# Mutating an antibody Fv against a PemK-like protein

The target was a PemK-like family protein from Lactobacillaceae.

Target sequence (residues written without a prefix): MFQTFKRGDIVLMNFNPSKGHEQKGYRPALVWTNQEAQTVSGFAVVIPITSHDKNYPLHVRIDNKTDNIRGVIMVDQLISIDLMARHLKLVGNCGKHILDEVDSIVADMTD

Starting Fv (heavy chain H: and light chain L:, each numbered sequentially): VH: QVQLQESGPGLVKPSQTLSLTCSFSGFSFDDEDDLMGWIRQPSGKGLEWLAYITQEYGSVYNPSLKSRLTISKDTSKNQVSLKITSVTAADTAVYFCARIENMAFAYWGQGTLVTVSS VL: DIQMTQSTSSLSASVGDRVTITCRASQRINGDLAWYQQKPGKAVKLLIYYASTLQSGVPSRFSGSGSGTDYTLTISSLQQEDFATYFCQQDLTTPWTFGQGTKLEIK

Backbone model:
């Protein structure tokens, strides 16, 4: 059994969980795939968020007016994660506008 | 060794702003994903999470209080602060700060009582 | 919001007893649960996180278990210093929420 998340949800997760004395901190990521895909596969595709904005064309800045999580969505670094193996913590949602920008970039990367 | 200590005004009049400071030692708040938070406990009642702050990724607030809360940090002083505007008697509580590890409140301060009374 | 319910508000036990405290979530939380101990005049202490992982420095007589919506804290052989109030807390989604507490008293 595992929790699922909505498209555009902002979660905190540990990207390197099992490295012995690894830091126990959490970093933000965007949930990109929908709940149906997550339920069927047991996996979600997430996109890491960084505090280092390099103004790259494949990065989307979070301009969140209602939730105060900030950073840049690194669309070129999307990854698939095992929902049974990870502790994702829901802290917000990026909203439709940002999610549409992310979708557009992903579509461009496969043209 | 990890230590956290809250300080606050003790008594605040209704409609004023409540300001709290957490001073800490024995750990750093300098990794971009470090977390600190605030929890309160009204007398004879349960615990209520208020907010947490990250070093680099901003803050998250309890939605029921979000319009009145501001959490901030001063890393040069090893301090995290909380403000609550427009206080009422419902804001009377013991206020705790805590360091968050593994998304749990791993280390807590002793708490400071704040009473809202005219 | 996820509500956390501790059905027992107070529980009496003797030193040496095995004690079990329960906590129920209003929806599945998949083990994203912590247990805390609160004593008057002392800082709150984390005991268990991720439902079953013992915090560093906590005695091995404490253990946590459960899944889905139902979770338990067990003290295998109660000691004098264990008389306190115990809270569960979910950390799956904000707002993070606590149970109302279970006070463990000397019989």
């Amino acid at each position: 059994m595992f929790q699922t998340f909505k498209r555009g949800d902002i979660v905190l997760m540990n990207f390197n969980p099992s490295k012995g004395h690894e830091q126990k901190g959490y970093r933000p990521a965007l949930v990109w795939t929908n709940q149906e895909a997550q339920t069927v596969s047991g996996f979600a595709v997430v996109i890491p968020i960084t505090s280092h904005d390099k103004n790259y064309p494949l990065h989307v800045r979070i301009d969140n007016k209602t939730d105060n999580i900030r950073g840049v969505i690194m669309v070129d670094q999307l990854i698939s994660i095992d929902l049974m193996a990870r502790h994702l913590k829901l802290v917000g949602n990026c909203g439709k506008h940002i999610l549409d920008e992310v979708d557009s970039i992903v579509a461009d990367m496969t043209d | 060794q990890v230590q956290l200590q809250e300080s606050g005004p003790g008594l605040v009049k209704p409609s004023q702003t409540l300001s709290l400071t957490c001073s800490f030692s024995g750990f750093s708040f300098d990794d971009e994903d470090d977390l600190m938070g605030w929890i309160r406990q009204p007398s004879g009642k349960g615990l209520e999470w208020l907010a947490y702050i990250t070093q680099e990724y901003g803050s998250v607030y309890n939605p029921s209080l979000k319009s009145r809360l501001t959490i901030s940090k001063d890393t040069s002083k090893n301090q995290v602060s909380l403000k609550i505007t427009s206080v009422t008697a419902a804001d009377t509580a013991v206020y705790f700060c805590a360091r968050i590890e593994n998304m749990a409140f791993a280390y807590w301060g002793q708490g400071t009582l704040v009473t809202v009374s005219s | 919001d996820i509500q956390m319910t501790q059905s027992t508000s107070s529980l009496s036990a003797s030193v040496g007893d095995r004690v079990t405290i329960t906590c129920r979530a209003s929806q599945r939380i998949n083990g994203d649960l912590a247990w805390y101990q609160q004593k008057p005049g002392k800082a709150v202490k984390l005991l268990i996180y991720y439902a079953s992982t013992l915090q560093s420095g906590v005695p091995s007589r404490f253990s946590g278990s459960g899944s889905g919506t139902d979770y338990t804290l067990t003290i295998s052989s109660l000691q004098q210093e264990d008389f306190a109030t115990y809270f569960c807390q979910q950390d799956l989604t904000t707002p993070w929420t606590f149970g109302q507490g279970t006070k463990l008293e000397i019989k």

All structures and binding outcomes here were predicted, with no experimental measurements behind them.

## 1. H:Y57F

H:Y57, in CDR-H2, lay against P28, T50 and S51 and shared a backbone hydrogen bond with R70. With phenylalanine in its place, the mutant scored below the starting Fv, which remained the working design. The complex could not be modelled reliably, so the apparent value of the hydroxyl could not be traced to a contact.

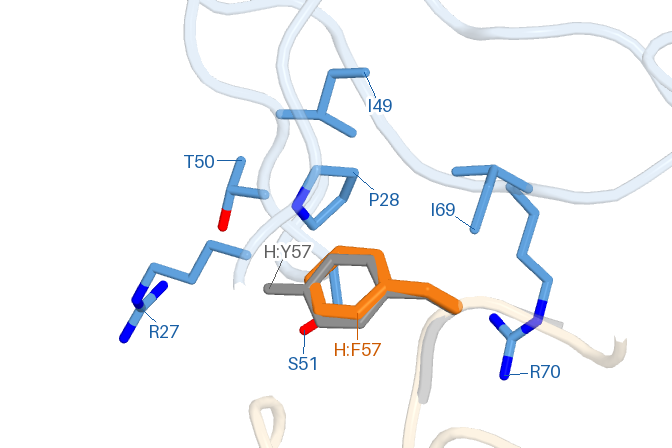
H:Y57F near P28, T50, S51 and R70, with the old side chain gray, the new one orange and target residues blue. Only one of the repeated predictions is pictured each time, with dashes for its possible hydrogen bonds; the discussion ignores those that don't recur across predictions.

## 2. H:Y57L

Leucine replaced the same tyrosine, removing the ring that rested on P28, T50 and S51. Predicted binding was far weaker, and tyrosine stayed. Again no dependable pose emerged, but the larger penalty suggested that the aromatic ring mattered as well as its hydroxyl.

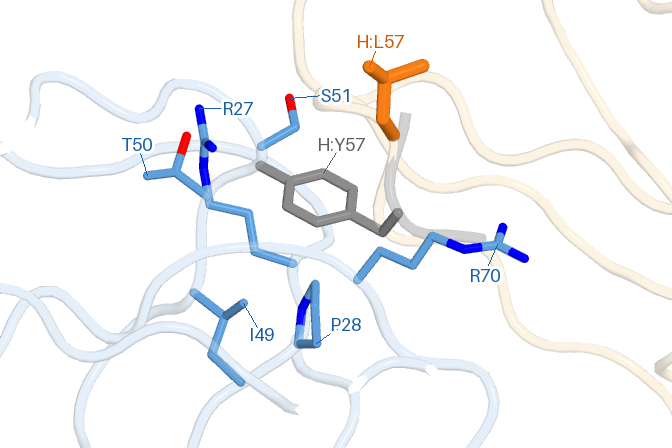
H:Y57L beside P28, T50, S51 and R70.

## 3. L:D91E + L:T93M

In CDR-L3, L:D91 formed a salt bridge with K89, and L:T93 leaned on L90. Changing them to glutamate and methionine sent computed binding up, and both mutations entered the working design.

L:E91 kept the salt bridge and added a backbone hydrogen bond to K89, while L:M93 stayed against L90. Elsewhere, H:D33 lost its salt bridge with R27. A longer reach toward the lysine or a more hydrophobic partner for the leucine may have helped, but neither mutation was tested alone.

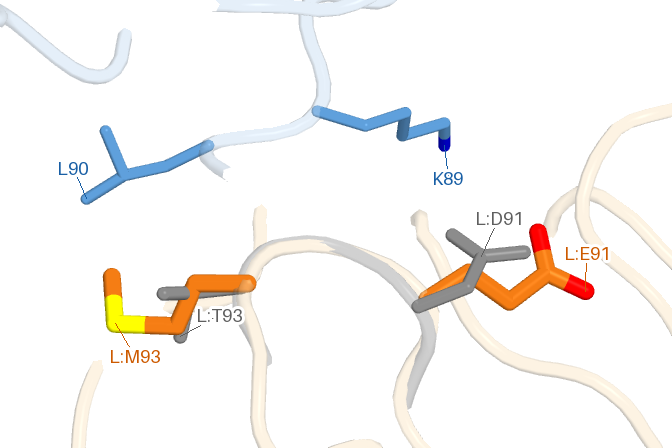
L:D91E + L:T93M with K89 and L90.

## 4. H:T54F

H:T54, in CDR-H2, only grazed I69. The phenylalanine mutant ranked better and became the working design.

The new ring lay against both L12 and I69, probably covering hydrophobic surface that threonine was too small to reach. H:Y52 and H:Y57 gave up their respective contacts with those residues. Meanwhile, H:V60 and L:T94 gained contacts with V91, and the salt bridge between H:D33 and R27 returned.

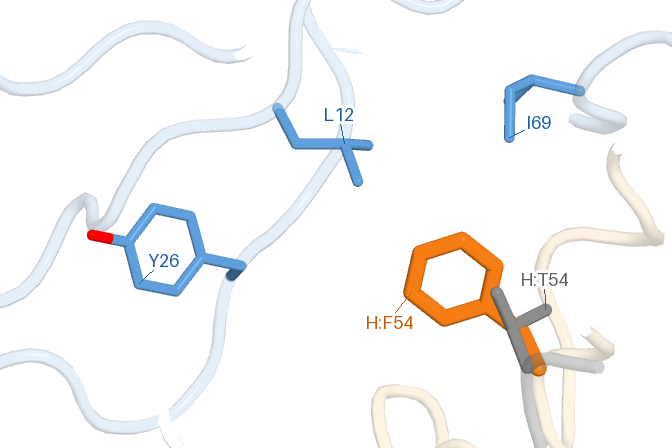
H:T54F with L12, Y26 and I69.

## 5. H:V60Y + H:N102S

H:V60, in CDR-H2, rested on V91, while H:N102, in CDR-H3, brushed Q23 and K24. Substituting tyrosine and serine gave a mutant that scored far below the working design, so neither was kept.

H:Y60 touched I69 and V91, but H:F54 lost I69, and H:S102 made no lasting contact. The bulky tyrosine may have displaced the phenylalanine, although the serine could also have been responsible.

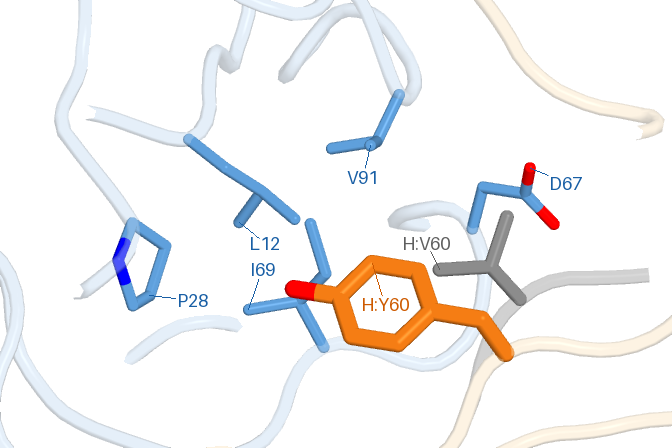
H:V60Y with L12, I69 and V91.

## 6. L:E91R

By this stage, L:E91 made only marginal contact with K89. When it became arginine, computed binding went down, and glutamate was retained. L:R91 placed a positive charge close to the lysine, making repulsion the likely cause. L:D32 also lost its hydrogen bond to H87.

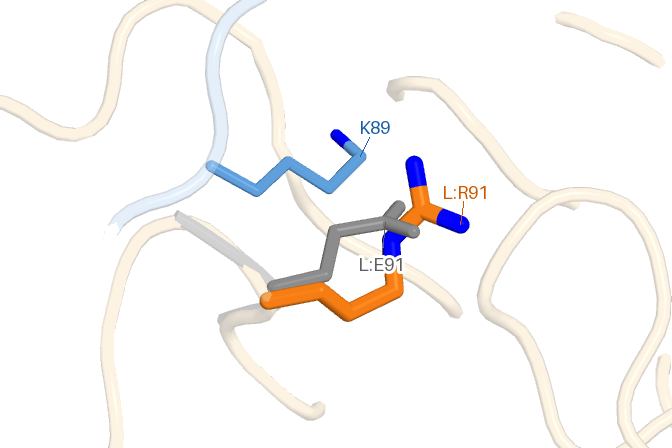
L:E91R next to K89.

## 7. H:F54Y + H:Y57I

This mutant added a hydroxyl to H:F54, which covered L12 and I69, and put isoleucine in place of H:Y57, which contacted R27, P28, T50, S51 and the R70 backbone. It ranked far worse and was set aside.

The pose was too uncertain to interpret. Losing the ring at H:57 was a plausible cause, given H:Y57L, and the separate effect of H:F54Y remained unknown.

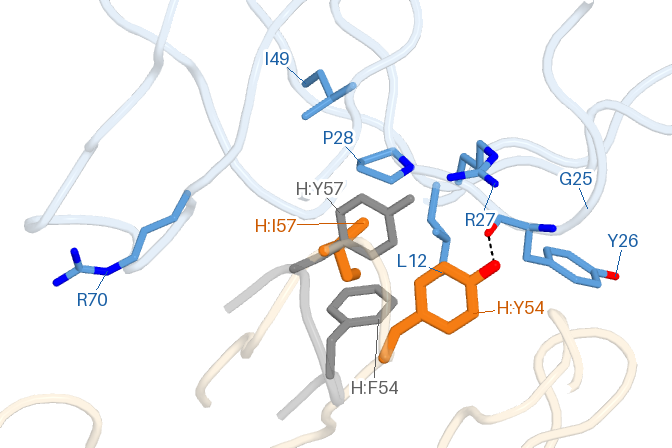
H:F54Y + H:Y57I with L12, R27, P28 and R70.

## 8. H:D33M

H:D33, in CDR-H1, touched G25 and formed a salt bridge with R27. With methionine there, predicted binding was stronger, and the mutation was carried forward.

H:M33 packed against L12, Y26 and R27, and its backbone hydrogen-bonded to Q23. H:D31, H:L35 and H:Y57 picked up K24, Q23 and I49, respectively, although some contacts elsewhere disappeared. A flexible nonpolar side chain reaching L12 and Y26 seemed worth more than the salt bridge, perhaps because H:E32 still paired with R27.

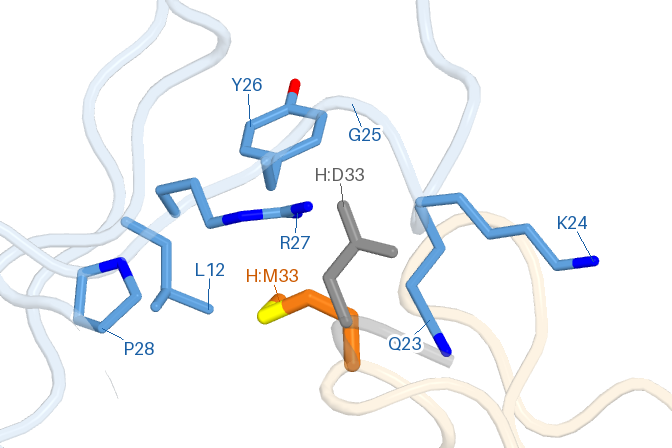
H:D33M among L12, Q23, Y26 and R27.

## 9. H:G58N

H:G58, in CDR-H2, made only glancing contact with N68 and R70. Computed binding went down sharply with asparagine, so glycine stayed.

H:N58 touched I69 and hydrogen-bonded to the R70 backbone, but the pose shifted, and H:M33 lost L12 and its bond to Q23. There was probably no room for this side chain without moving the binder.

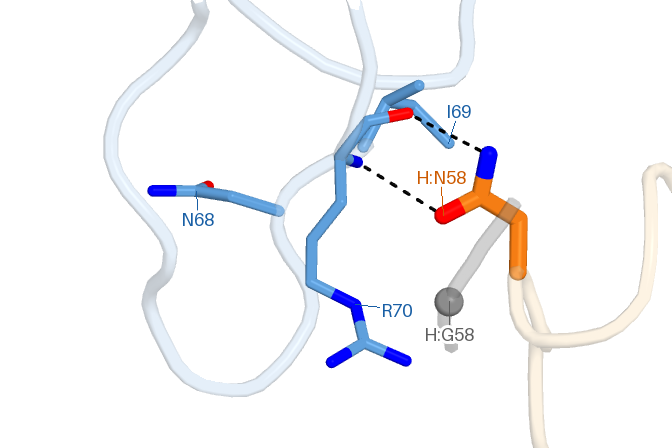
H:G58N with N68, I69 and R70.

## 10. H:D34G

H:D34, in CDR-H1, scarcely reached Q23 and K24. The glycine mutant scored far below the working design and was dropped.

H:G34 had no stable target contact, while H:D31 lost K24, and H:E32 lost its packing against R27 and its hydrogen bond to S51. Glycine's flexibility may have loosened the loop that positioned these neighbors.

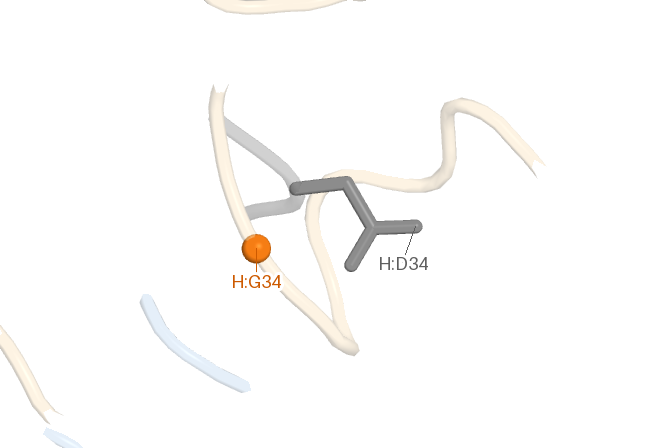
H:D34G, with the old binder overlaid on the new pose and no target residue near enough to draw.

## 11. L:T94L

L:T94, in CDR-L3, was linked to L90 by a hydrogen bond between their backbones. Leucine made predicted binding much weaker and was not adopted.

L:L94 preserved that bond, and both it and L:W96 gained contact with V91. However, H:D31, H:E32 and H:M33 each lost a contact. Fitting the larger side chain may have come at the expense of CDR-H1, though the local contacts did not explain so large a drop.

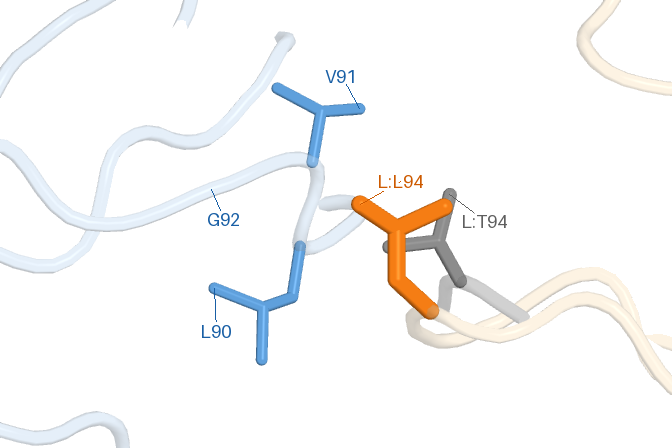
L:T94L with L90, V91 and G92.

## 12. H:L35I + H:Y57F

H:L35, in CDR-H1, lay against Q23. H:Y57 now sat among P28, I49, T50 and S51, hydrogen-bonding to the backbones of S51 and R70. With isoleucine and phenylalanine at these positions, the mutant ranked far worse, leaving the working design unchanged.

H:I35 no longer held on to Q23, and H:F57 kept its packing and the R70 bond but lost the S51 bond. This fitted the earlier preference for tyrosine, although the penalty could not be divided between the mutations.

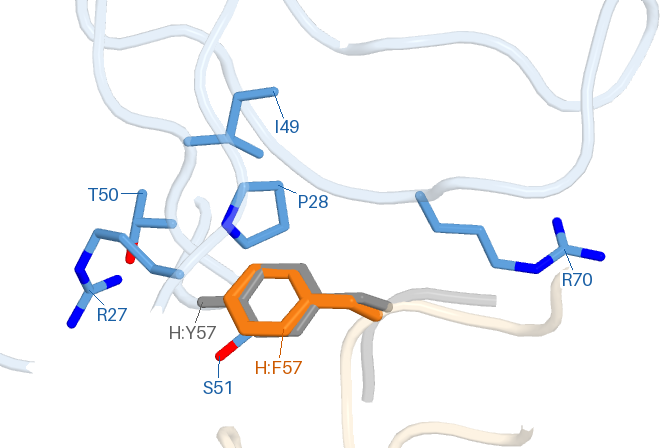
H:Y57F among P28, I49, T50 and S51.

## 13. L:R28W

L:R28, in CDR-L1, had no persistent target contact in the working design. The tryptophan mutant scored below that design and was discarded. L:W28 reached M1 and F2, while H:D31, H:E32 and H:M33 each lost a contact. Packing against a possibly mobile chain end may have offered too little in return.

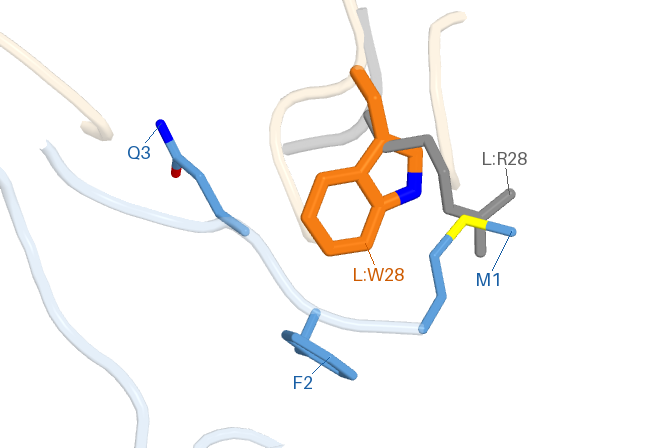
L:R28W with M1, F2 and Q3.

## 14. H:M103H

H:M103, in CDR-H3, nestled among L12, Q23, Y26 and K89, with a backbone hydrogen bond to Q23. Histidine sent computed binding far down, so methionine remained. H:H103 retained only Y26 and K89, and H:M33 also lost L12. The rigid, polar ring probably fitted this partly hydrophobic site less well than flexible methionine.

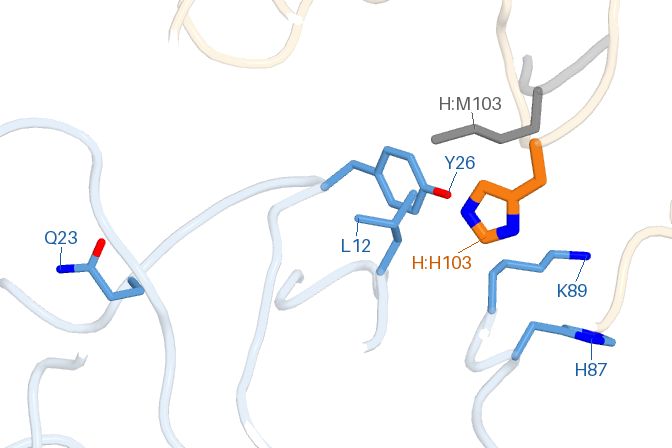
H:M103H with L12, Q23, Y26 and K89.

## 15. H:E56T

H:E56, in CDR-H2, just skimmed S51. Predicted binding was weaker with threonine, and glutamate was kept. H:T56 made only faint contact with S51 and R70, which left the decline unexplained.

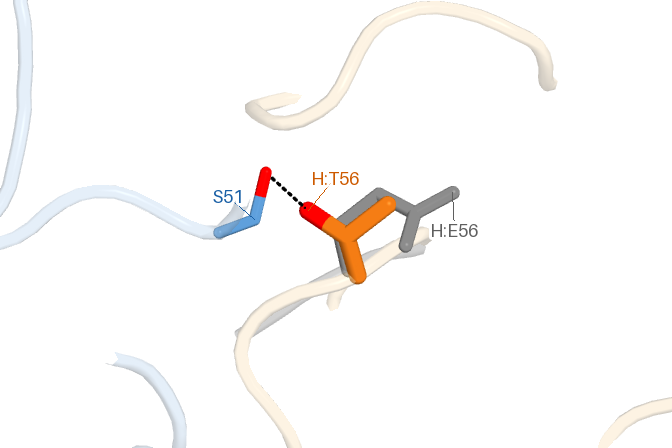
H:E56T beside S51.

## The final design and what the predictions favored

Mutant 8, carrying H:D33M + H:T54F + L:D91E + L:T93M, was the best overall. It ranked far better than the start, and its interface was predicted with confidence.

Final sequence: VH: QVQLQESGPGLVKPSQTLSLTCSFSGFSFDDEMDLMGWIRQPSGKGLEWLAYIFQEYGSVYNPSLKSRLTISKDTSKNQVSLKITSVTAADTAVYFCARIENMAFAYWGQGTLVTVSS VL: DIQMTQSTSSLSASVGDRVTITCRASQRINGDLAWYQQKPGKAVKLLIYYASTLQSGVPSRFSGSGSGTDYTLTISSLQQEDFATYFCQQELMTPWTFGQGTKLEIK

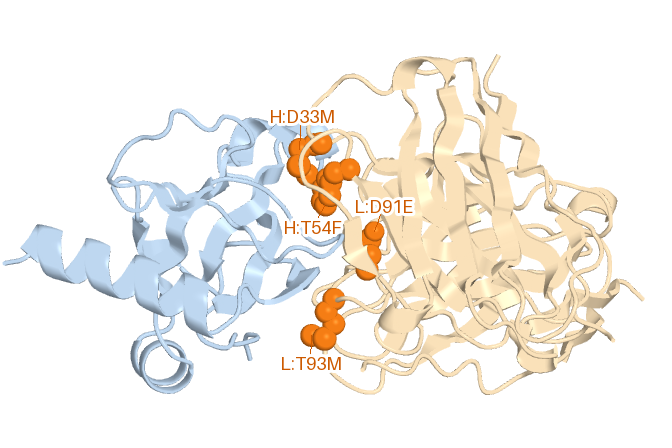
The final complex, with the target pale blue, the binder pale orange and side chains that differ from the start as orange spheres.

The predictions favored nonpolar side chains around L12, Y26 and I69, supplied by methionines at H:33 and H:103 and phenylalanine at H:54. At H:57 they favored tyrosine, with its ring against P28, I49 and T50 and its hydroxyl bonded to the S51 backbone. Acidic residues suited the basic ones nearby: H:E32 paired with R27, and L:D32 with K89. Glutamate at L:91 and methionine at L:93 were favored as a pair. Backbone hydrogen bonds tied H:Y57 to R70, H:S59 to N68, and L:L92 and L:T94 to L90.

The predictions disfavored a positive charge beside K89, a polar ring at H:103, glycine at H:34 and every replacement tried for H:Y57. Larger side chains at H:58, L:94 and L:28 gained local contacts yet ranked worse, each time with losses in CDR-H1, so new contacts had to be weighed against their cost across the whole interface.